Engineer: The target is ribonuclease Z from Flavobacteriia: MIIEKTDIATVIRNEKLSILDFFSNFSKNYAKFKNENLILDFSKSKGVDKENILLFLPIVKQHKNNGRSIVIILNEIEADNFPDEIIVVPTLVEGIDIIEMENIERDLGF

The starting binder is a nanobody: DVQLQESGGGLVQAGGSLRLSCAASGSLDDFFIKGWWRQAPGKEREFVARILSTGKTELADSVKGRFTISIDSAENTLALQMNRLKPEDTAVYYCFAFNFGEYWGQGTQVTVSS

Folding the sequences together gives this model.
Amino acid sequence: MIIEKTDIATVIRNEKLSILDFFSNFSKNYAKFKNENLILDFSKSKGVDKENILLFLPIVKQHKNNGRSIVIILNEIEADNFPDEIIVVPTLVEGIDIIEMENIERDLGF
Amino acid sequence: DVQLQESGGGLVQAGGSLRLSCAASGSLDDFFIKGWWRQAPGKEREFVARILSTGKTELADSVKGRFTISIDSAENTLALQMNRLKPEDTAVYYCFAFNFGEYWGQGTQVTVSS
């Protein structure tokens, strides 16, 4: 896992791990990230399928309940294939845009 | 804290079957990964089978076609059905559950005689 902190979010990138190995490493370290906005970047990941991404649903729900954003970057899978809680966008720019919008909504009391 | 307790181990002849069970003190549905690992004498602990929170099952190549993993949510137990057992399956079998931490049972001995 490659971790990059930005003003808006912590970006966590997968390059070489299987999604299951990434998920296990992320879950073990989740306490470090639980109070941050997160981008999980799978744009360089190979063999990612819908079932692998659905594994994140319990953590996504918990993270949103903590009042923080979590967005997944995937190039090749349509967002309509996932539960509403899982936000998937094709690019990092779109991920940042989502988080900025959600920050504004939280600041306004939504 | 979750407690895991295995049962169902024992001595069986090669070609026979055993069913292992793991009882959990907390709901197994709360874990992202539930499974079985084993450790033979003089070897490192190795993966046998797991169920993901999505319902997907994965088995080690050495047990595919012979072992089946399942969860009984009503009884809150994790099971491993082991068929066509070989002497090479002799090991201590450990129940495993994972969410934000790892939880292990104490293990149950399986001995397969030739």

How does it sit?

Analyst: All structures and binding effects here are computed rather than measured. Numbering runs sequentially along each chain, without an antibody scheme.

The nanobody covers a largely helical surface. In CDR1, F32 lies against target F23, S27, P58 and I59, while I33 meets target L20. In CDR2, R50, T54 and K56 reach target L20, L54/L55 and E51, respectively. CDR3 sets F98 and F100 around target S27, and E102 pairs with target K28.

Engineer: What's the binding outcome of changing the binder's F to L at position 32 and F to G at position 100?

Analyst: A large predicted reduction. Both rings rest on target I59 in the parent, and the variant has no reliable placement. Leucine is smaller and glycine has no side chain, so lost hydrophobic packing is a plausible cause. The starting design stays the parent.

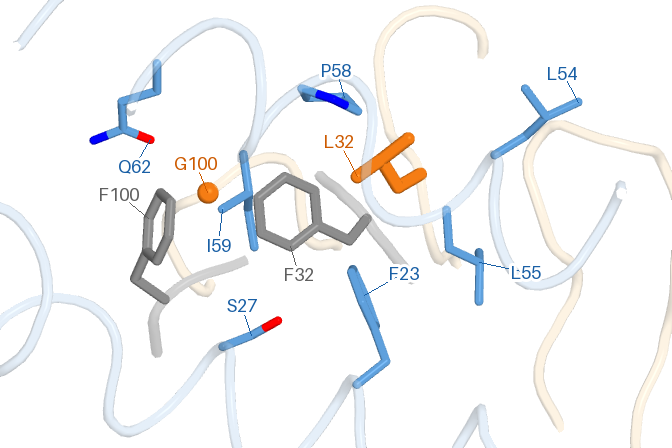
Binder changes F to L at 32 and F to G at 100, with old side chains gray, new ones orange, and target residues including F23, P58 and I59 blue. These views use one predicted model apiece and draw its polar contacts as dashes; the discussion ignores those that don't recur across predictions.

Engineer: Would R to W at position 50 and K to Y at position 56 give me a better binder?

Analyst: No, a much worse one is predicted. Binder R50 touches target L20 and binder K56 touches target E51, but the variant's contacts are uncertain. Rigid rings may fit poorly where flexible, positive chains sit.

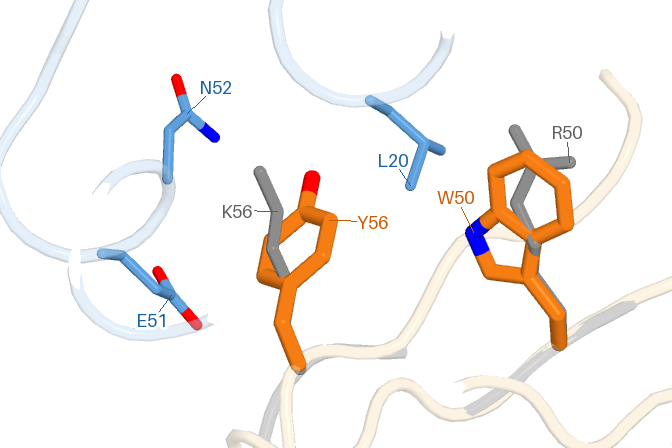
R to W at 50 and K to Y at 56, overlaid on the parent's pose near target L20 and E51.

Engineer: Does I to V at position 33 with T to N at position 54 strengthen the hold?

Analyst: No, predicted binding gets far weaker, with no dependable pose. Valine shortens the reach toward target L20, and asparagine may be too polar for target L54 and L55.

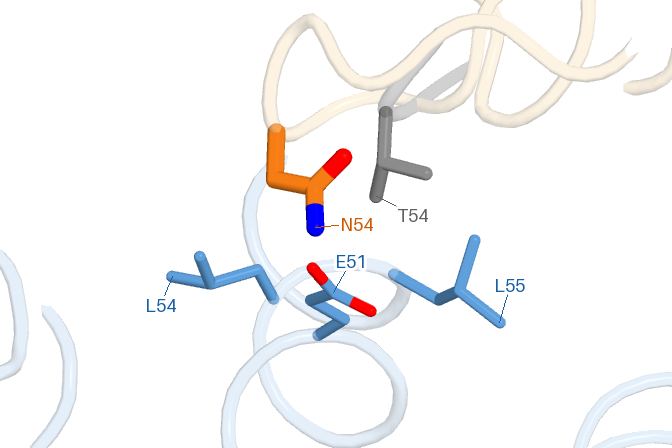
T to N at 54, beside target E51, L54 and L55.

Engineer: What comes of K to I at position 56 and F to Q at position 98?

Analyst: A reduction in predicted binding. Binder I56 still touches target E51, without the complementary charge. Binder Q98 keeps target S24 and K28 and hydrogen-bonds to the S24 backbone and side chain, but loses S27. Elsewhere, binder I33 gains target F23 and S24, and binder R50 forms a salt bridge with target D21. These gains don't explain the decline; perhaps the new polar bonds fail to repay the cost of shedding water.

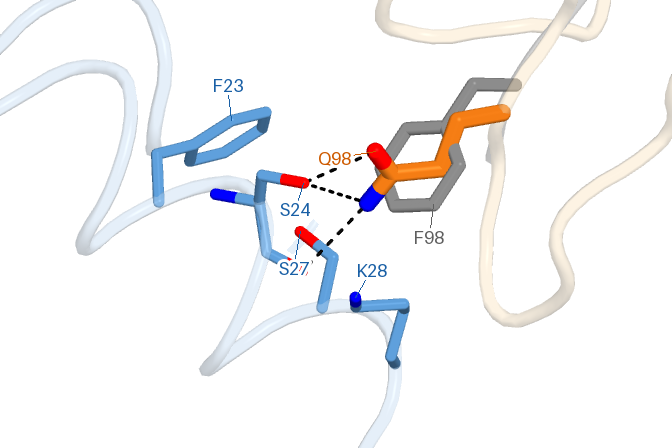
F to Q at 98, beside target S24, S27 and K28.

Engineer: Would ordering F to Y at position 98 and E to W at position 102 get me a better binder?

Analyst: No, a far worse one, by prediction, with no settled pose. Tyrosine adds a hydroxyl where the parent's ring meets target S24, S27 and K28, and tryptophan cannot keep the salt bridge to K28. Either could be responsible.

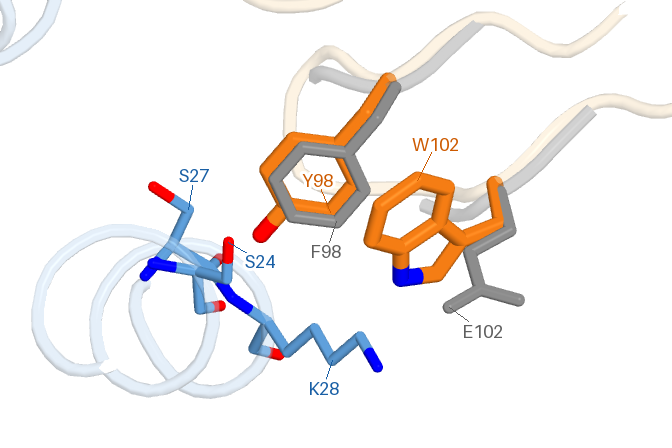
F to Y at 98 and E to W at 102, overlaid on the parent's pose near target S24, S27 and K28.

Engineer: Does I to V at position 33 with F to I at position 100 tighten binding?

Analyst: No, modelled binding weakens sharply and the placement becomes uncertain. Both changes stay hydrophobic but shrink, possibly leaving gaps at target L20 and at target Y30 and I59.

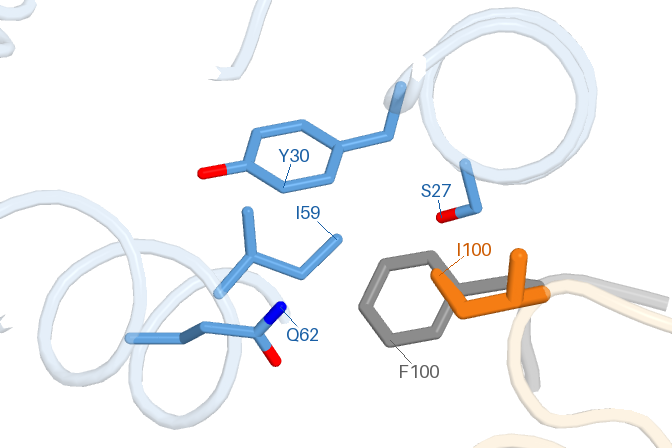
F to I at 100, overlaid on the parent's pose near target Y30 and I59.

Engineer: What's the outcome of K to R at position 56 and N to M at position 99?

Analyst: A large computed drop. Arginine preserves the charge beside target E51, and binder N99 only grazes target S27. With no trustworthy new pose, the contacts don't explain this step.

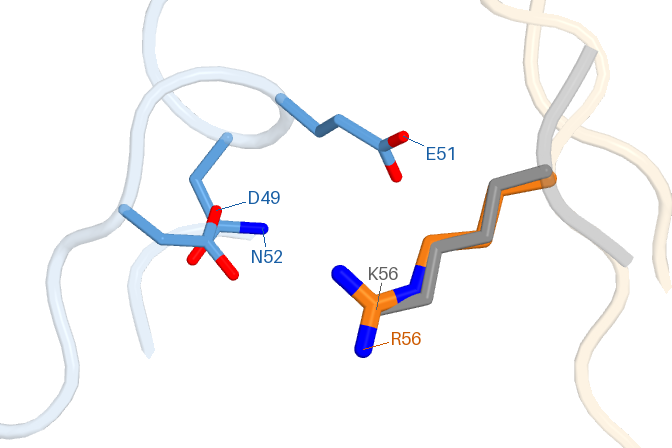
K to R at 56, beside target D49, E51 and N52.

Engineer: Would F to I at position 32 and F to S at position 100 improve on the parent?

Analyst: No, the expected binding is far worse, and no clear pose emerges. As in the first step, both rings around target I59 go, suggesting that smaller side chains cannot cover this patch.

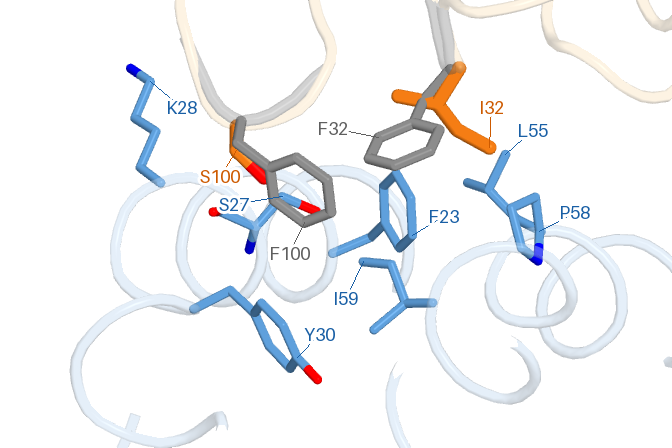
F to I at 32 and F to S at 100, overlaid on the parent's pose near target F23, Y30 and I59.

Engineer: Does F to L at position 32 with T to D at position 54 strengthen the grip?

Analyst: No, it is predicted to be much weaker, with the new contacts unresolved. Leucine may underfill the space by target F23 and P58, while aspartate brings negative charge toward target L54, L55 and the acidic E51.

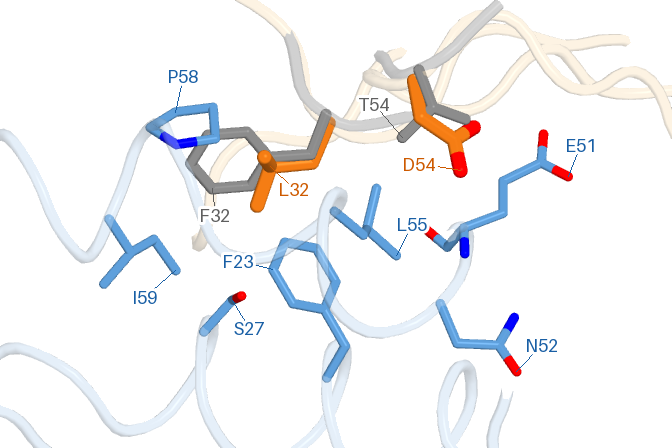
F to L at 32 and T to D at 54, overlaid on the parent's pose near target F23, E51 and L55.

Engineer: What happens with R to G at position 50 and F to W at position 98?

Analyst: A steep fall in predicted binding, without a credible pose. Glycine removes the side chain lying on target L20, and tryptophan may crowd target S24, S27 and K28. The parent is still the starting design.

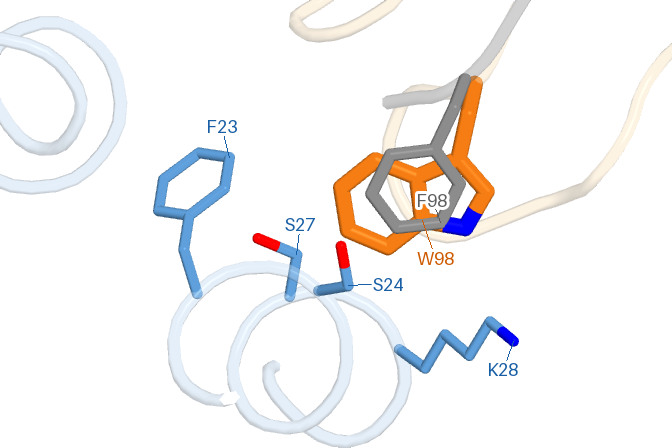
F to W at 98, overlaid on the parent's pose near target S24, S27 and K28.

Engineer: Would S to I at position 53 and F to L at position 98 give me a better binder?

Analyst: Yes, a far better one is predicted, and it becomes the parent. Binder S53 brushes target L55, whereas I53 lightly touches both L55 and P58. Binder L98 keeps target S24 and K28, though it and binder F100 both stop packing against target S27. Isoleucine may suit its nonpolar neighbours better than serine, and leucine may fit the helix more easily than a ring. This step cannot separate their contributions.

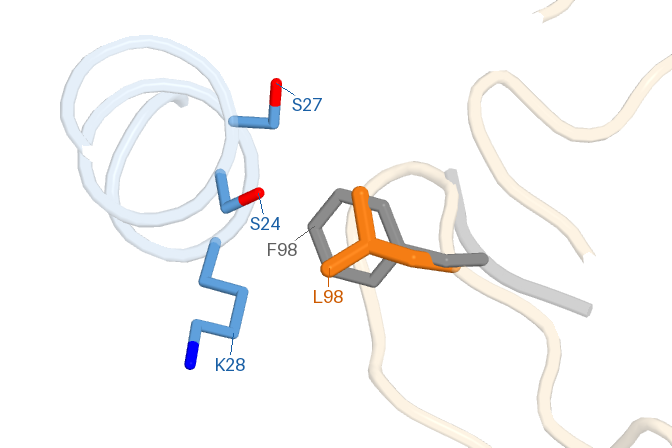
F to L at 98, beside target S24, S27 and K28.

Engineer: Does F to N at position 100 with E to W at position 102 strengthen this parent's hold?

Analyst: No, computed binding is far weaker and the pose is unreliable. The parent's F100 lies against target Y30, I59 and Q62, and its E102 pairs with target K28. The changes probably sacrifice both packing and charge pairing.

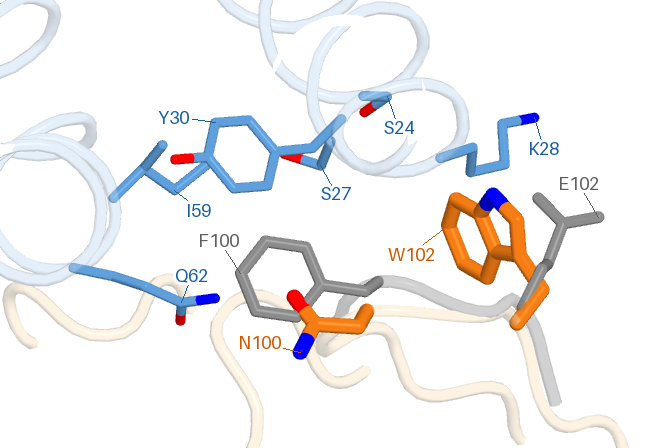
F to N at 100 and E to W at 102, overlaid on the parent's pose near target K28, Y30 and I59.

Engineer: What's the outcome of T to K at position 54 and N to S at position 99?

Analyst: A large predicted loss, leaving no definite placement. Long, charged lysine may suit target L54 and L55 less than compact threonine does. Binder N99 only skims target S27 and K28, but could help shape its own loop.

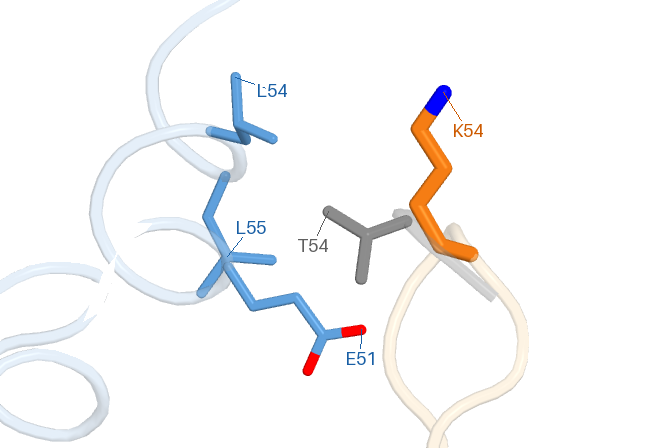
T to K at 54, beside target E51, L54 and L55.

Engineer: Would I to Y at position 53 and F to Q at position 100 make a better binder?

Analyst: No, a much poorer one is expected, with uncertain contacts. Tyrosine adds bulk near target L55 and P58, and glutamine may be a poor substitute for a ring against target Y30 and I59.

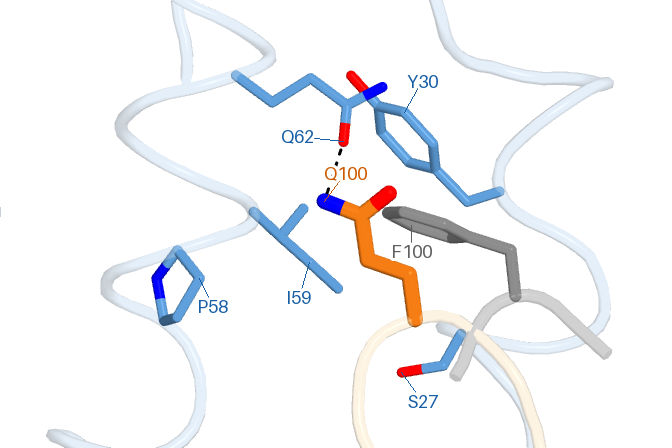
F to Q at 100, beside target Y30, I59 and Q62.

Engineer: Does T to I at position 54 with E to I at position 102 strengthen binding?

Analyst: No, it weakens greatly in the prediction, and no pose is convincing. Isoleucine looks compatible with target L54 and L55, but the binder loses threonine's hydroxyl and its salt bridge to target K28. Either loss might matter.

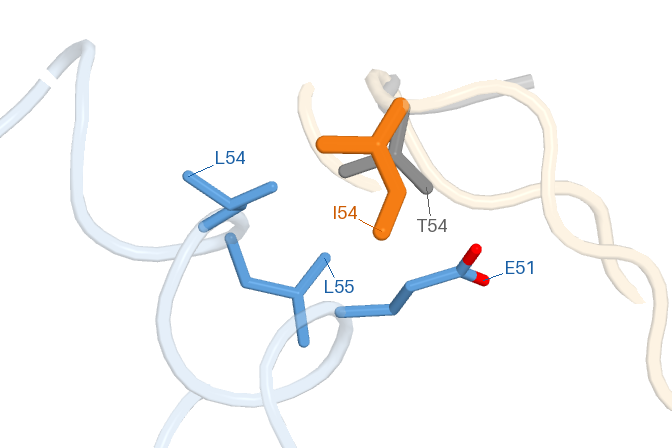
T to I at 54, beside target E51, L54 and L55.

Engineer: What results from F to Y at position 32 and T to N at position 54?

Analyst: A large reduction in modelled binding, with the pose in doubt. Both changes add polarity against nonpolar surface, tyrosine at target F23, P58 and I59, and asparagine at target L54 and L55. Burying those groups may be costly.

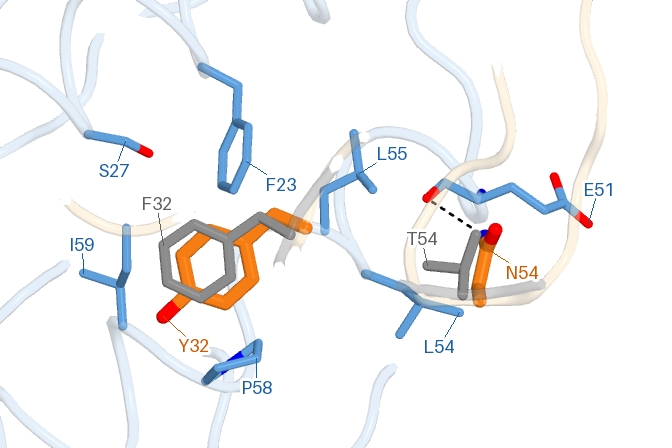
F to Y at 32 and T to N at 54, beside target F23, L55 and I59.

Engineer: Would I to Y at position 33 and T to W at position 54 beat what I have now?

Analyst: No, predicted binding is far worse, so the parent stays. The variant cannot be placed reliably; large rings may overfill the spaces against target L20, L54 and L55.

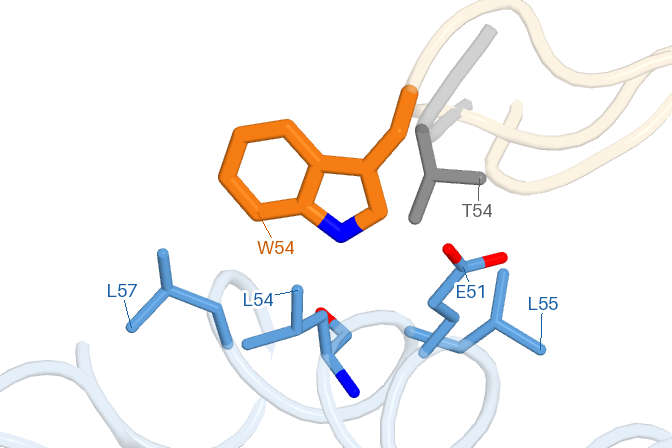
T to W at 54, beside target E51, L54 and L55.

Engineer: Does F to M at position 31 with F to Y at position 100 strengthen the hold?

Analyst: Yes, predicted binding strengthens, and both changes are kept. Binder Y100 retains the ring's packing against target Y30, I59 and Q62 and adds a hydrogen bond to Q62. That bond plausibly helps, but the changes aren't isolated: binder position 31 makes no lasting target contact before or after, yet could act indirectly.

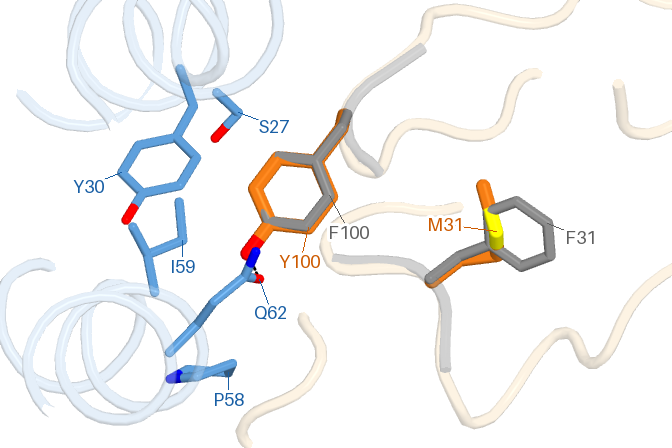
F to M at 31 and F to Y at 100, shown with target Y30, I59 and Q62.

Engineer: Which design is best overall?

Analyst: The one carrying M31, I53, L98 and Y100, which has a confidently modelled interface and is predicted to bind far better than the start: DVQLQESGGGLVQAGGSLRLSCAASGSLDDMFIKGWWRQAPGKEREFVARILITGKTELADSVKGRFTISIDSAENTLALQMNRLKPEDTAVYYCFALNYGEYWGQGTQVTVSS

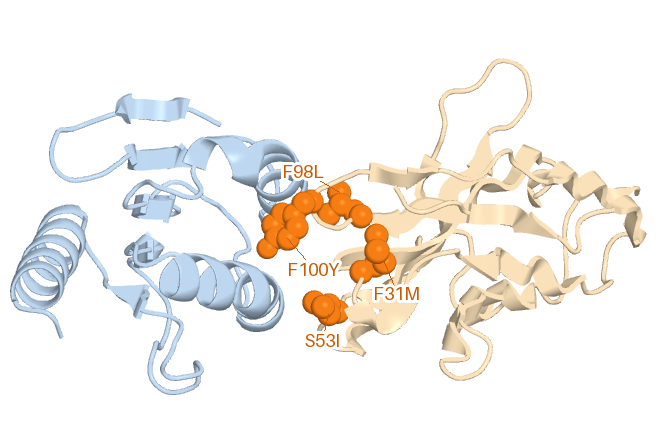
The whole final complex, with the target pale blue, the binder pale orange and side chains that differ from the start as orange spheres.

Engineer: What does this target want from a binder?

Analyst: The predictions favor an aromatic pair around target I59: phenylalanine at binder position 32, and tyrosine at 100, which also hydrogen-bonds to target Q62. Around them, they favor medium aliphatic side chains, with binder I33 on target L20 and F23, I53 on target P58, and L98 on target S24 and K28.

Binder position 54 appears to need something compact with a hydroxyl, since in the final design threonine lies against target L54 and L55 and hydrogen-bonds to target E51. Complementary charges complete the site, with binder K56 pairing with target D49 and E102 with target K28, while binder R50 rests on target L20.

The predictions disfavor shrinking the aromatic pair, replacing threonine at 54, enlarging 98 or removing those charges. Every step combines two changes, so each preference for a single position remains an inference.